The target was Proteasome assembly chaperone 3 from Caenogastropoda.

Target sequence: MAAPVSSTSKSPVSSAQVAVNVKGQRTDIHCSVFTDQLYVIVTQFCKLGTLVQVKPETVVDDMEGTTPVLTAKVLFGNDEPLVHVISRRIAASLKPSKPVLLALSLKDTSREAVFPLLPAIQSCVARAQGGNSAQPISEEVLVR

Starting binder sequence: MKIIELEKFVIIAEDDGNAVIFKRKDATEEELREAIEKARKYYKEELGMDEFRVRIIPYGFNN

Co-folded model of the target and the binder:
Amino acid sequence: MAAPVSSTSKSPVSSAQVAVNVKGQRTDIHCSVFTDQLYVIVTQFCKLGTLVQVKPETVVDDMEGTTPVLTAKVLFGNDEPLVHVISRRIAASLKPSKPVLLALSLKDTSREAVFPLLPAIQSCVARAQGGNSAQPISEEVLVR
Amino acid sequence: MKIIELEKFVIIAEDDGNAVIFKRKDATEEELREAIEKARKYYKEELGMDEFRVRIIPYGFNN
Repeated sequence: MAAPVSSTSKSPVSSAQVAVNVKGQRTDIHCSVFTDQLYVIVTQFCKLGTLVQVKPETVVDDMEGTTPVLTAKVLFGNDEPLVHVISRRIAASLKPSKPVLLALSLKDTSREAVFPLLPAIQSCVARAQGGNSAQPISEEVLVR
Repeated sequence: MKIIELEKFVIIAEDDGNAVIFKRKDATEEELREAIEKARKYYKEELGMDEFRVRIIPYGFNN
């Protein structure tokens, strides 16, 4: 029998969600903000789809110093160049100071399908970060 | 690192003992416990770890 799991510790976690229709396609957006990580879920299906970690990093160049960049790594799902481009574009629109984990489950990953979603994604994240969000529904626990 | 996809969950178990579980809002507490046990199995059997930390991130497809 596995040891029982008990959770008595909740970190302050701001979250928000919205649903939008863009060009006839319903999209559900969920955001959860942790001290060291932003989680963003953009889904048009009952699944999380492709998971992409996007990190703001600095690149050190002996001649030019440090340069801020966003690097994307597909953790799960299709690892195609378009997914990297779309994920970096979505994350860049959020001006992240910390890593972003994106879960993308989209019918169409073309720029024409994704760009209209950006305002809704930005609004959802701003609500989660701005402190007038609904009560937190995410949690963090130690499992023993 | 291990990634486990279940009907109502996706589990990302990092080898440093930090995991995240994306949980569909309609999952029950028992179903969540089962998902956590899958992460525990990975940590115990592959890495010999007796404890780990998990973030539970809900998402929902309402209506």

All structures and binding outcomes here came from computed predictions, not from measurements.

Design 1 made the edit I57→A in the starting binder, which served as the template, or running best. I57, on the binder's fourth strand, lay against target S32, F34 and Y39. Predicted binding was far weaker, and the binder could not be placed with confidence. Alanine was probably too short to cover this largely aromatic patch.

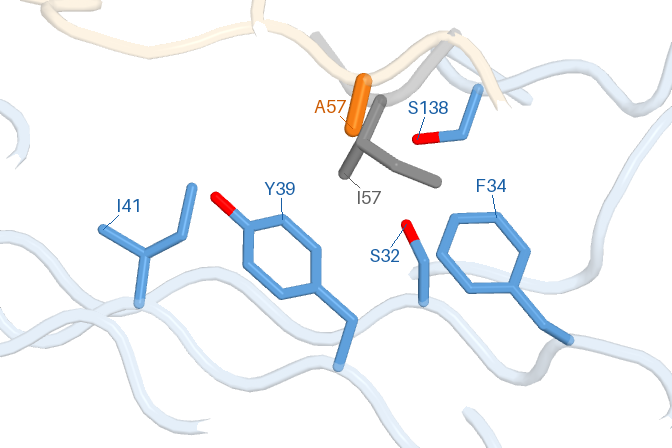
I57→A near target S32, F34 and Y39, with the old side chain in gray, the new one in orange and target residues in blue. In every panel, a dashed line is a polar contact in that particular model; the text goes by what most predictions agree on, which may be fewer bonds.

Design 2 combined I36→V + R40→E + Y59→S. From the binder's helix, I36 touched target V143 and R40 hydrogen-bonded to the backbone of target R144, while Y59 on the fourth strand covered target H30, I41 and L48. The design ranked much worse and had no reliable pose. Losing the tyrosine ring was a plausible cause, but the helix edits could also have contributed.

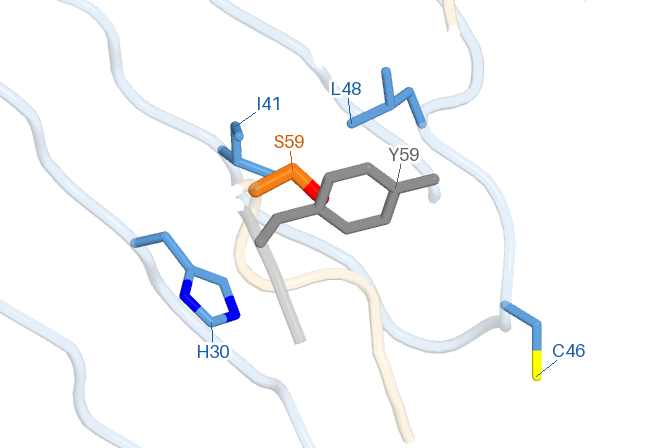
Y59→S overlaid on the template's pose, near target H30, I41 and L48.

Design 3 carried K25→A + R40→W + I56→R. The binder's loop residue K25 hydrogen-bonded to target Q17, R40 bonded to target R144, and I56 met target E139 through both backbone and side chain. It came out behind in the prediction. A25 lost its bond and W40 rested against R144. R56 kept the backbone pairing and added a salt bridge to E139, but sat near target K10, where repulsion may have offset that gain.

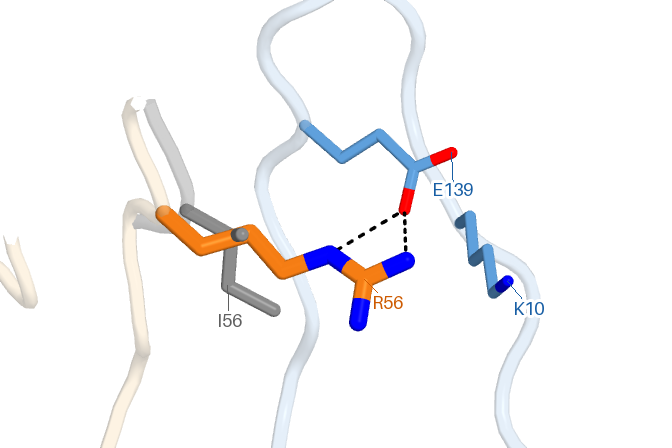
I56→R with target K10 and E139.

Design 4 tried F22→N + K25→F + F61→Y. F22, on the binder's third strand, nestled among target Y39, I41, L48 and L101. K25 reached target Q17, and the loop residue F61 touched target D28, T43, F45 and C46. This was expected to be a far weaker binder, with no dependable placement. A polar asparagine in the hydrophobic site of F22 seemed the likeliest cause, although it was not tested alone.

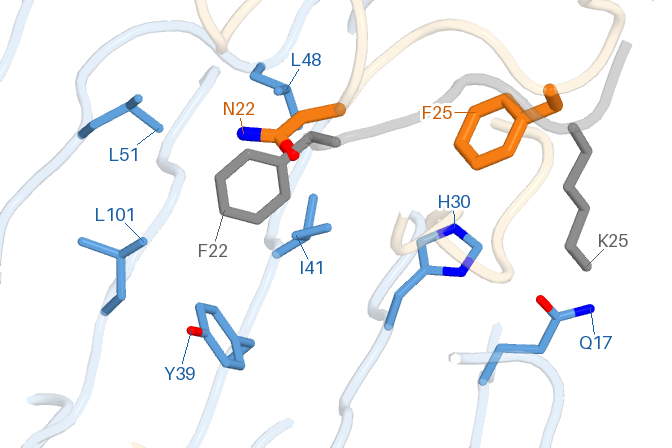
F22→N + K25→F superimposed on the template's pose, with target Q17, Y39, I41, L48 and L101.

Design 5 changed one loop residue, G60→D, whose backbone hydrogen-bonded to target H30. The edit was predicted to be severely damaging. D60 lost that bond and only grazed target C46, and the bond from binder K25 to target Q17 also disappeared. The loop may have needed glycine's small size or backbone freedom.

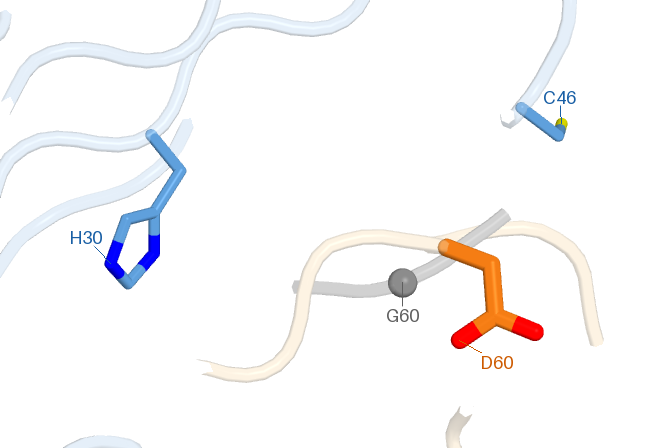
G60→D beside target H30 and C46.

Design 6 altered the next position with F61→P, replacing the ring that touched target D28, T43, F45 and C46. It came out ahead in the prediction and became the template. P61 touched only C46, and binder I56 lost its backbone bond to target E139, so the contacts did not explain the gain. Proline may have steadied the loop.

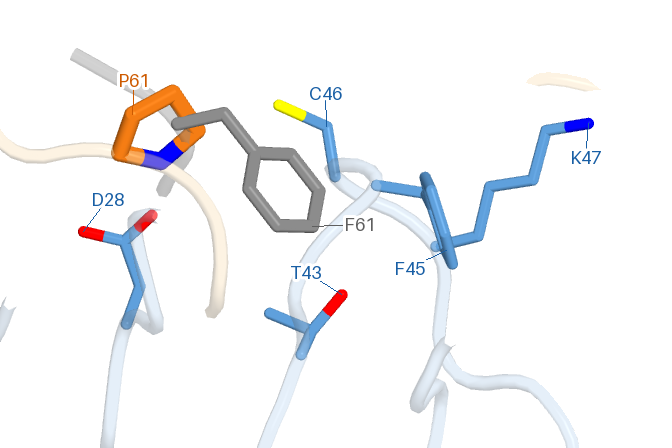
F61→P among target D28, T43, F45 and C46.

Design 7 introduced I12→L + V54→A + I57→L. I12, on the binder's second strand, touched target L51. V54 paired with the backbone of target V141 and leaned on V143, and I57 contacted target S32, F34 and Y39. Predicted binding was stronger, so all three edits joined P61 in the template. L12 stayed on L51, A54 kept only the backbone bond, and L57 held F34 and Y39. Binder F22 shifted from target Y39 toward L51, and binder I56 regained its backbone bond to target E139. The fourth strand may have seated better, but no single edit could be credited.

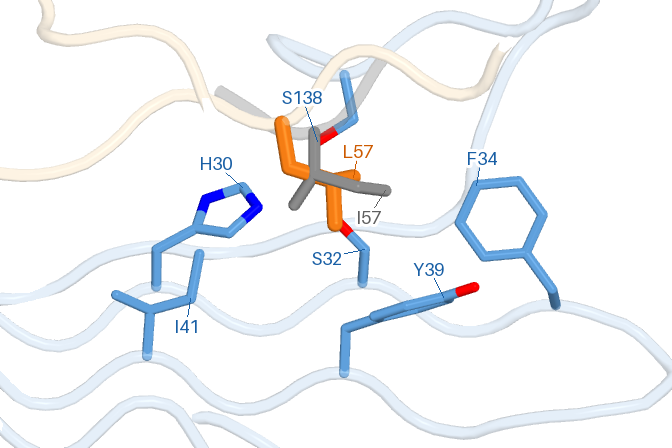
I57→L near target S32, F34 and Y39.

Design 8 made the edit I3→K on the binder's first strand, where isoleucine rested on target F76. It ranked far worse than the template. K3 hydrogen-bonded to the backbone of target L75 but gave up F76, suggesting that a polar bond was a poor substitute for hydrophobic contact there.

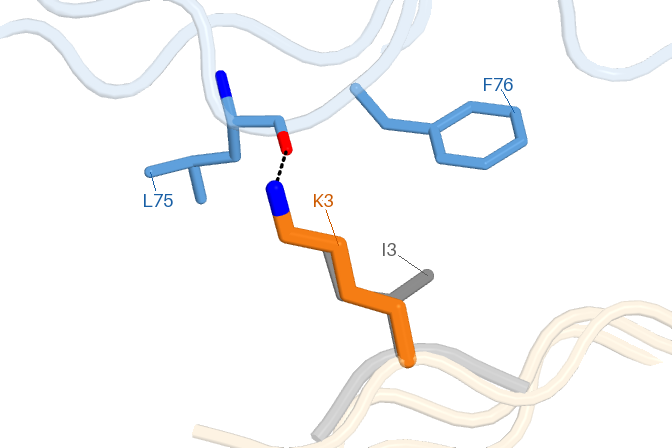
I3→K beside target L75 and F76.

Design 9 brought together R55→K + L57→K + Y59→E along the fourth strand. R55 formed salt bridges with target D36 and E140, hydrogen-bonded to Y39 and lay against F34. L57 shared those two target rings, and Y59 touched target I41, K47 and L48. Predicted binding was much weaker, and no trustworthy pose emerged. Charges at 57 and 59 probably clashed with the nonpolar surface, and lysine may not have reproduced arginine's several bonds.

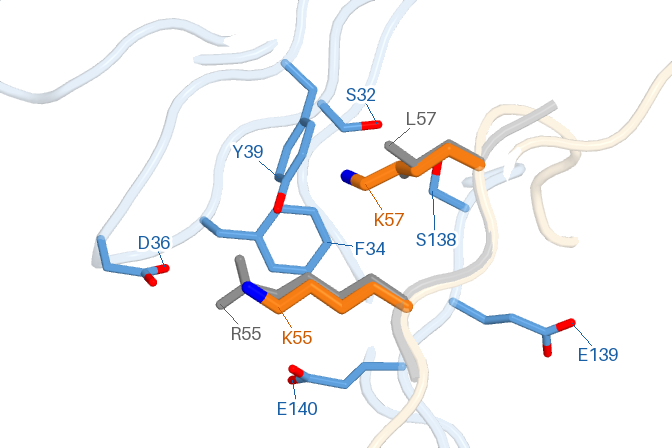
R55→K + L57→K laid over the template's pose, with target F34, D36, Y39 and E140.

Design 10 edited the intervening positions with A54→M + I56→N + P58→N. A54 and I56 paired with the backbone of target V141 and E139, I56 also leaned on E139, and P58 touched target H30, I137 and S138. The design fell far behind in the prediction. Both backbone pairings survived, and M54 added contact with V141 and V143. However, N56 lost its side-chain contact, and N58 traded proline's packing for a bond to the I137 backbone. Those nonpolar contacts may have been worth more than their replacements.

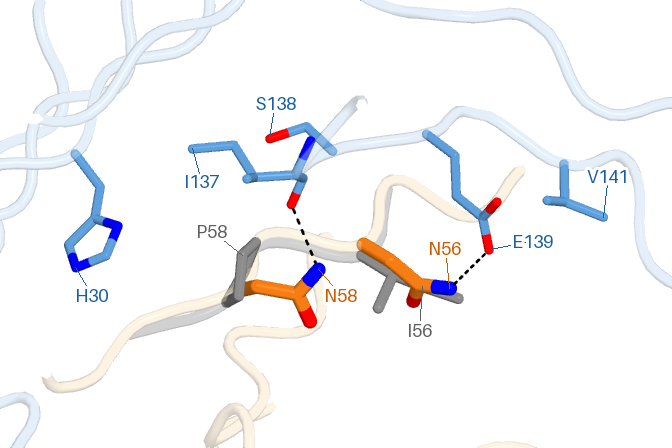
I56→N + P58→N near target H30, I137, S138 and E139.

Design 11 carried I3→V + E5→K + A54→V. The first-strand residues I3 and E5 both touched target F76, and A54 paired with target V141. It was expected to be a much weaker binder. V3 and K5 still reached F76 and V54 added packing against V141, while binder E51 lost target L142 and binder P58 lost target H30. These modest shifts did not clearly account for so large a drop.

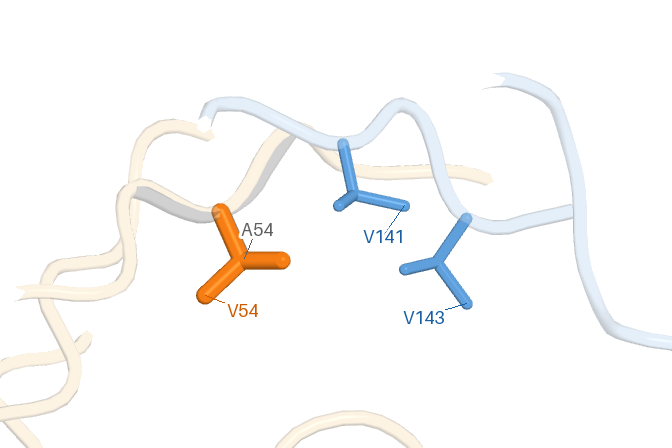
A54→V with target V141 and V143.

Design 12 reversed a charge with D50→K, in a binder loop that only brushed target V143 and R144. Predicted binding was weaker. K50 remained just as peripheral, so contacts offered no explanation, though a positive charge near R144 may have been unfavorable.

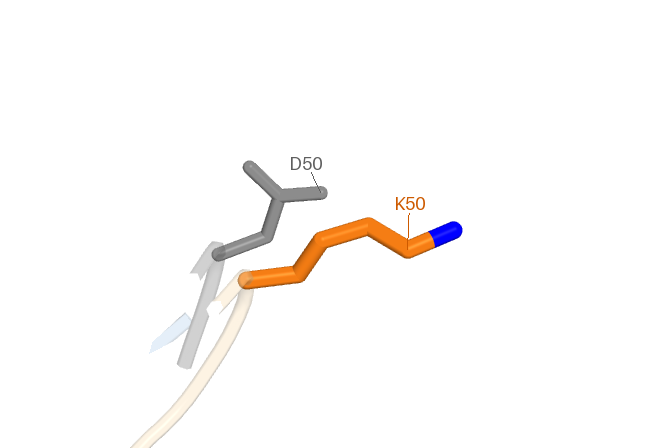
D50→K, with no target residue near enough to be drawn.

Design 13 combined E5→K + E14→Y + L57→I. E5 touched target F76, E14 on the second strand had no lasting target contact, and L57 sat on target F34 and Y39. It ranked worse. K5 and I57 kept those partners, and Y14 only skimmed target L75. Binder F22 moved back from target L51 to Y39, hinting that the side chain at 57 influenced its packing, though the cause of the decline remained unclear.

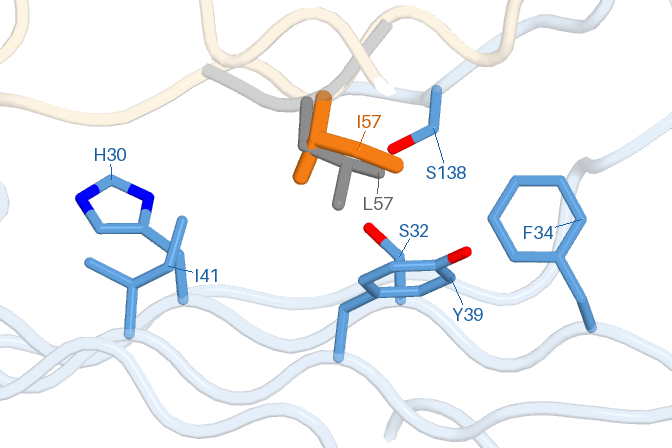
L57→I near target S32, F34 and Y39.

Design 14 tried F22→M + D50→E + A54→G. F22 contacted target I41, L48, L51 and L101, D50 lay at the fringe near target V143 and R144, and A54 paired with target V141. Together the edits were predicted to be highly damaging. M22 retained only L48 and L51, while E50 and G54 kept their predecessors' contacts. Methionine probably filled the site less fully, and glycine may have loosened the strand.

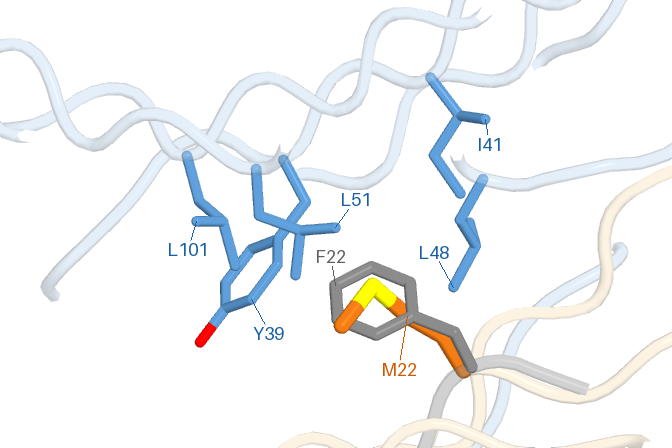
F22→M among target I41, L48, L51 and L101.

Design 15 made the edits D50→Y + E51→D + I56→S. Beside the peripheral D50, binder E51 touched target L142 and formed a salt bridge with R144, while I56 paired with and leaned on target E139. The design ranked far worse, and its placement was uncertain. Aspartate may have been too short to reach R144, and serine offered less packing and strand preference than isoleucine, but the effects could not be separated.

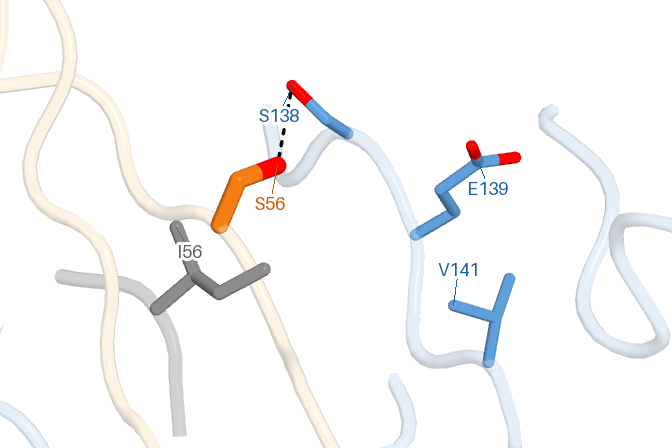
I56→S near target S138, E139 and V141.

Design 16 carried V20→I + K44→R + L57→I. V20 on the third strand touched target Y39, K44 in the helix had no consistent target contact, and L57 met target F34 and Y39. Despite the conservative edits, predicted binding was far weaker. All three positions kept their contact patterns, and binder F22 also reached Y39. Crowding around that tyrosine was possible, but the contacts gave no clear cause.

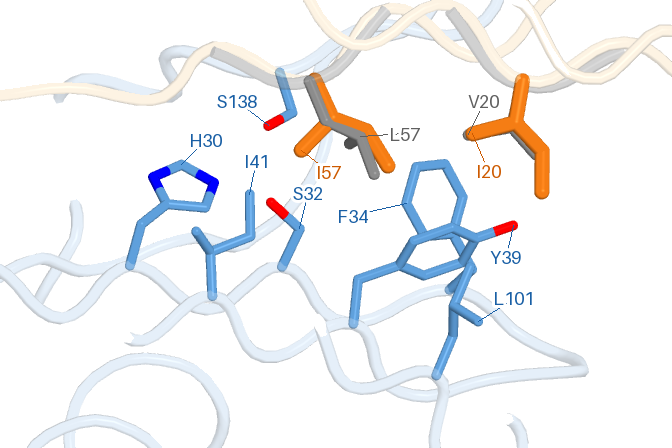
V20→I + L57→I around target F34 and Y39.

Design 7 was the best overall, carrying I12→L + V54→A + I57→L + F61→P. It ranked far better than the starting binder and had a confidently predicted interface.

Final binder sequence: MKIIELEKFVILAEDDGNAVIFKRKDATEEELREAIEKARKYYKEELGMDEFRARILPYGPNN

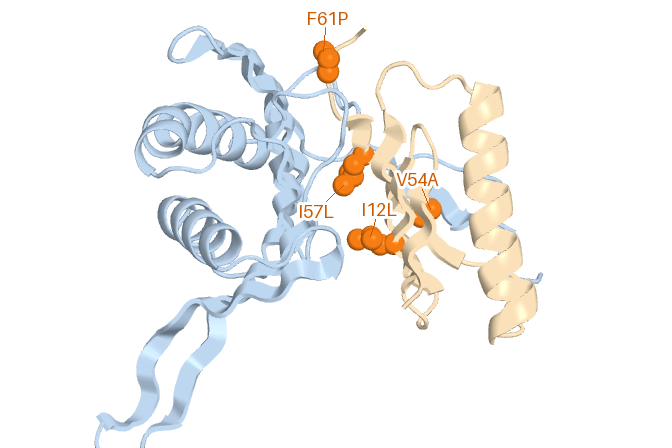
The final complex, with the target in pale blue, the binder in pale orange and side chains that differ from the start as orange spheres.

The predictions favored a binder strand whose residues 52, 54 and 56 paired with the backbone of target V143, V141 and E139. Along it, they favored R55 between target D36 and E140, a sizeable hydrophobic residue at 57 on target F34 and Y39, P58 against target I137 and S138, and Y59 over target I41 and L48. Binder F22 covered the hydrophobic site around target L48, L51 and L101, and I3 covered target F76. The preferences for A54, I56 and L57 over their alternatives, like those at 22, 55, 58 and 59, rested largely on combined edits.

Single edits gave the clearest guidance: the predictions favored glycine over aspartate at binder position 60, proline over phenylalanine at 61, and aspartate over lysine at 50. They argued against shrinking 57 to alanine or placing lysine at 3. More broadly, designs that swapped nonpolar contacts for polar or charged side chains ranked worse, even when they gained a hydrogen bond or salt bridge.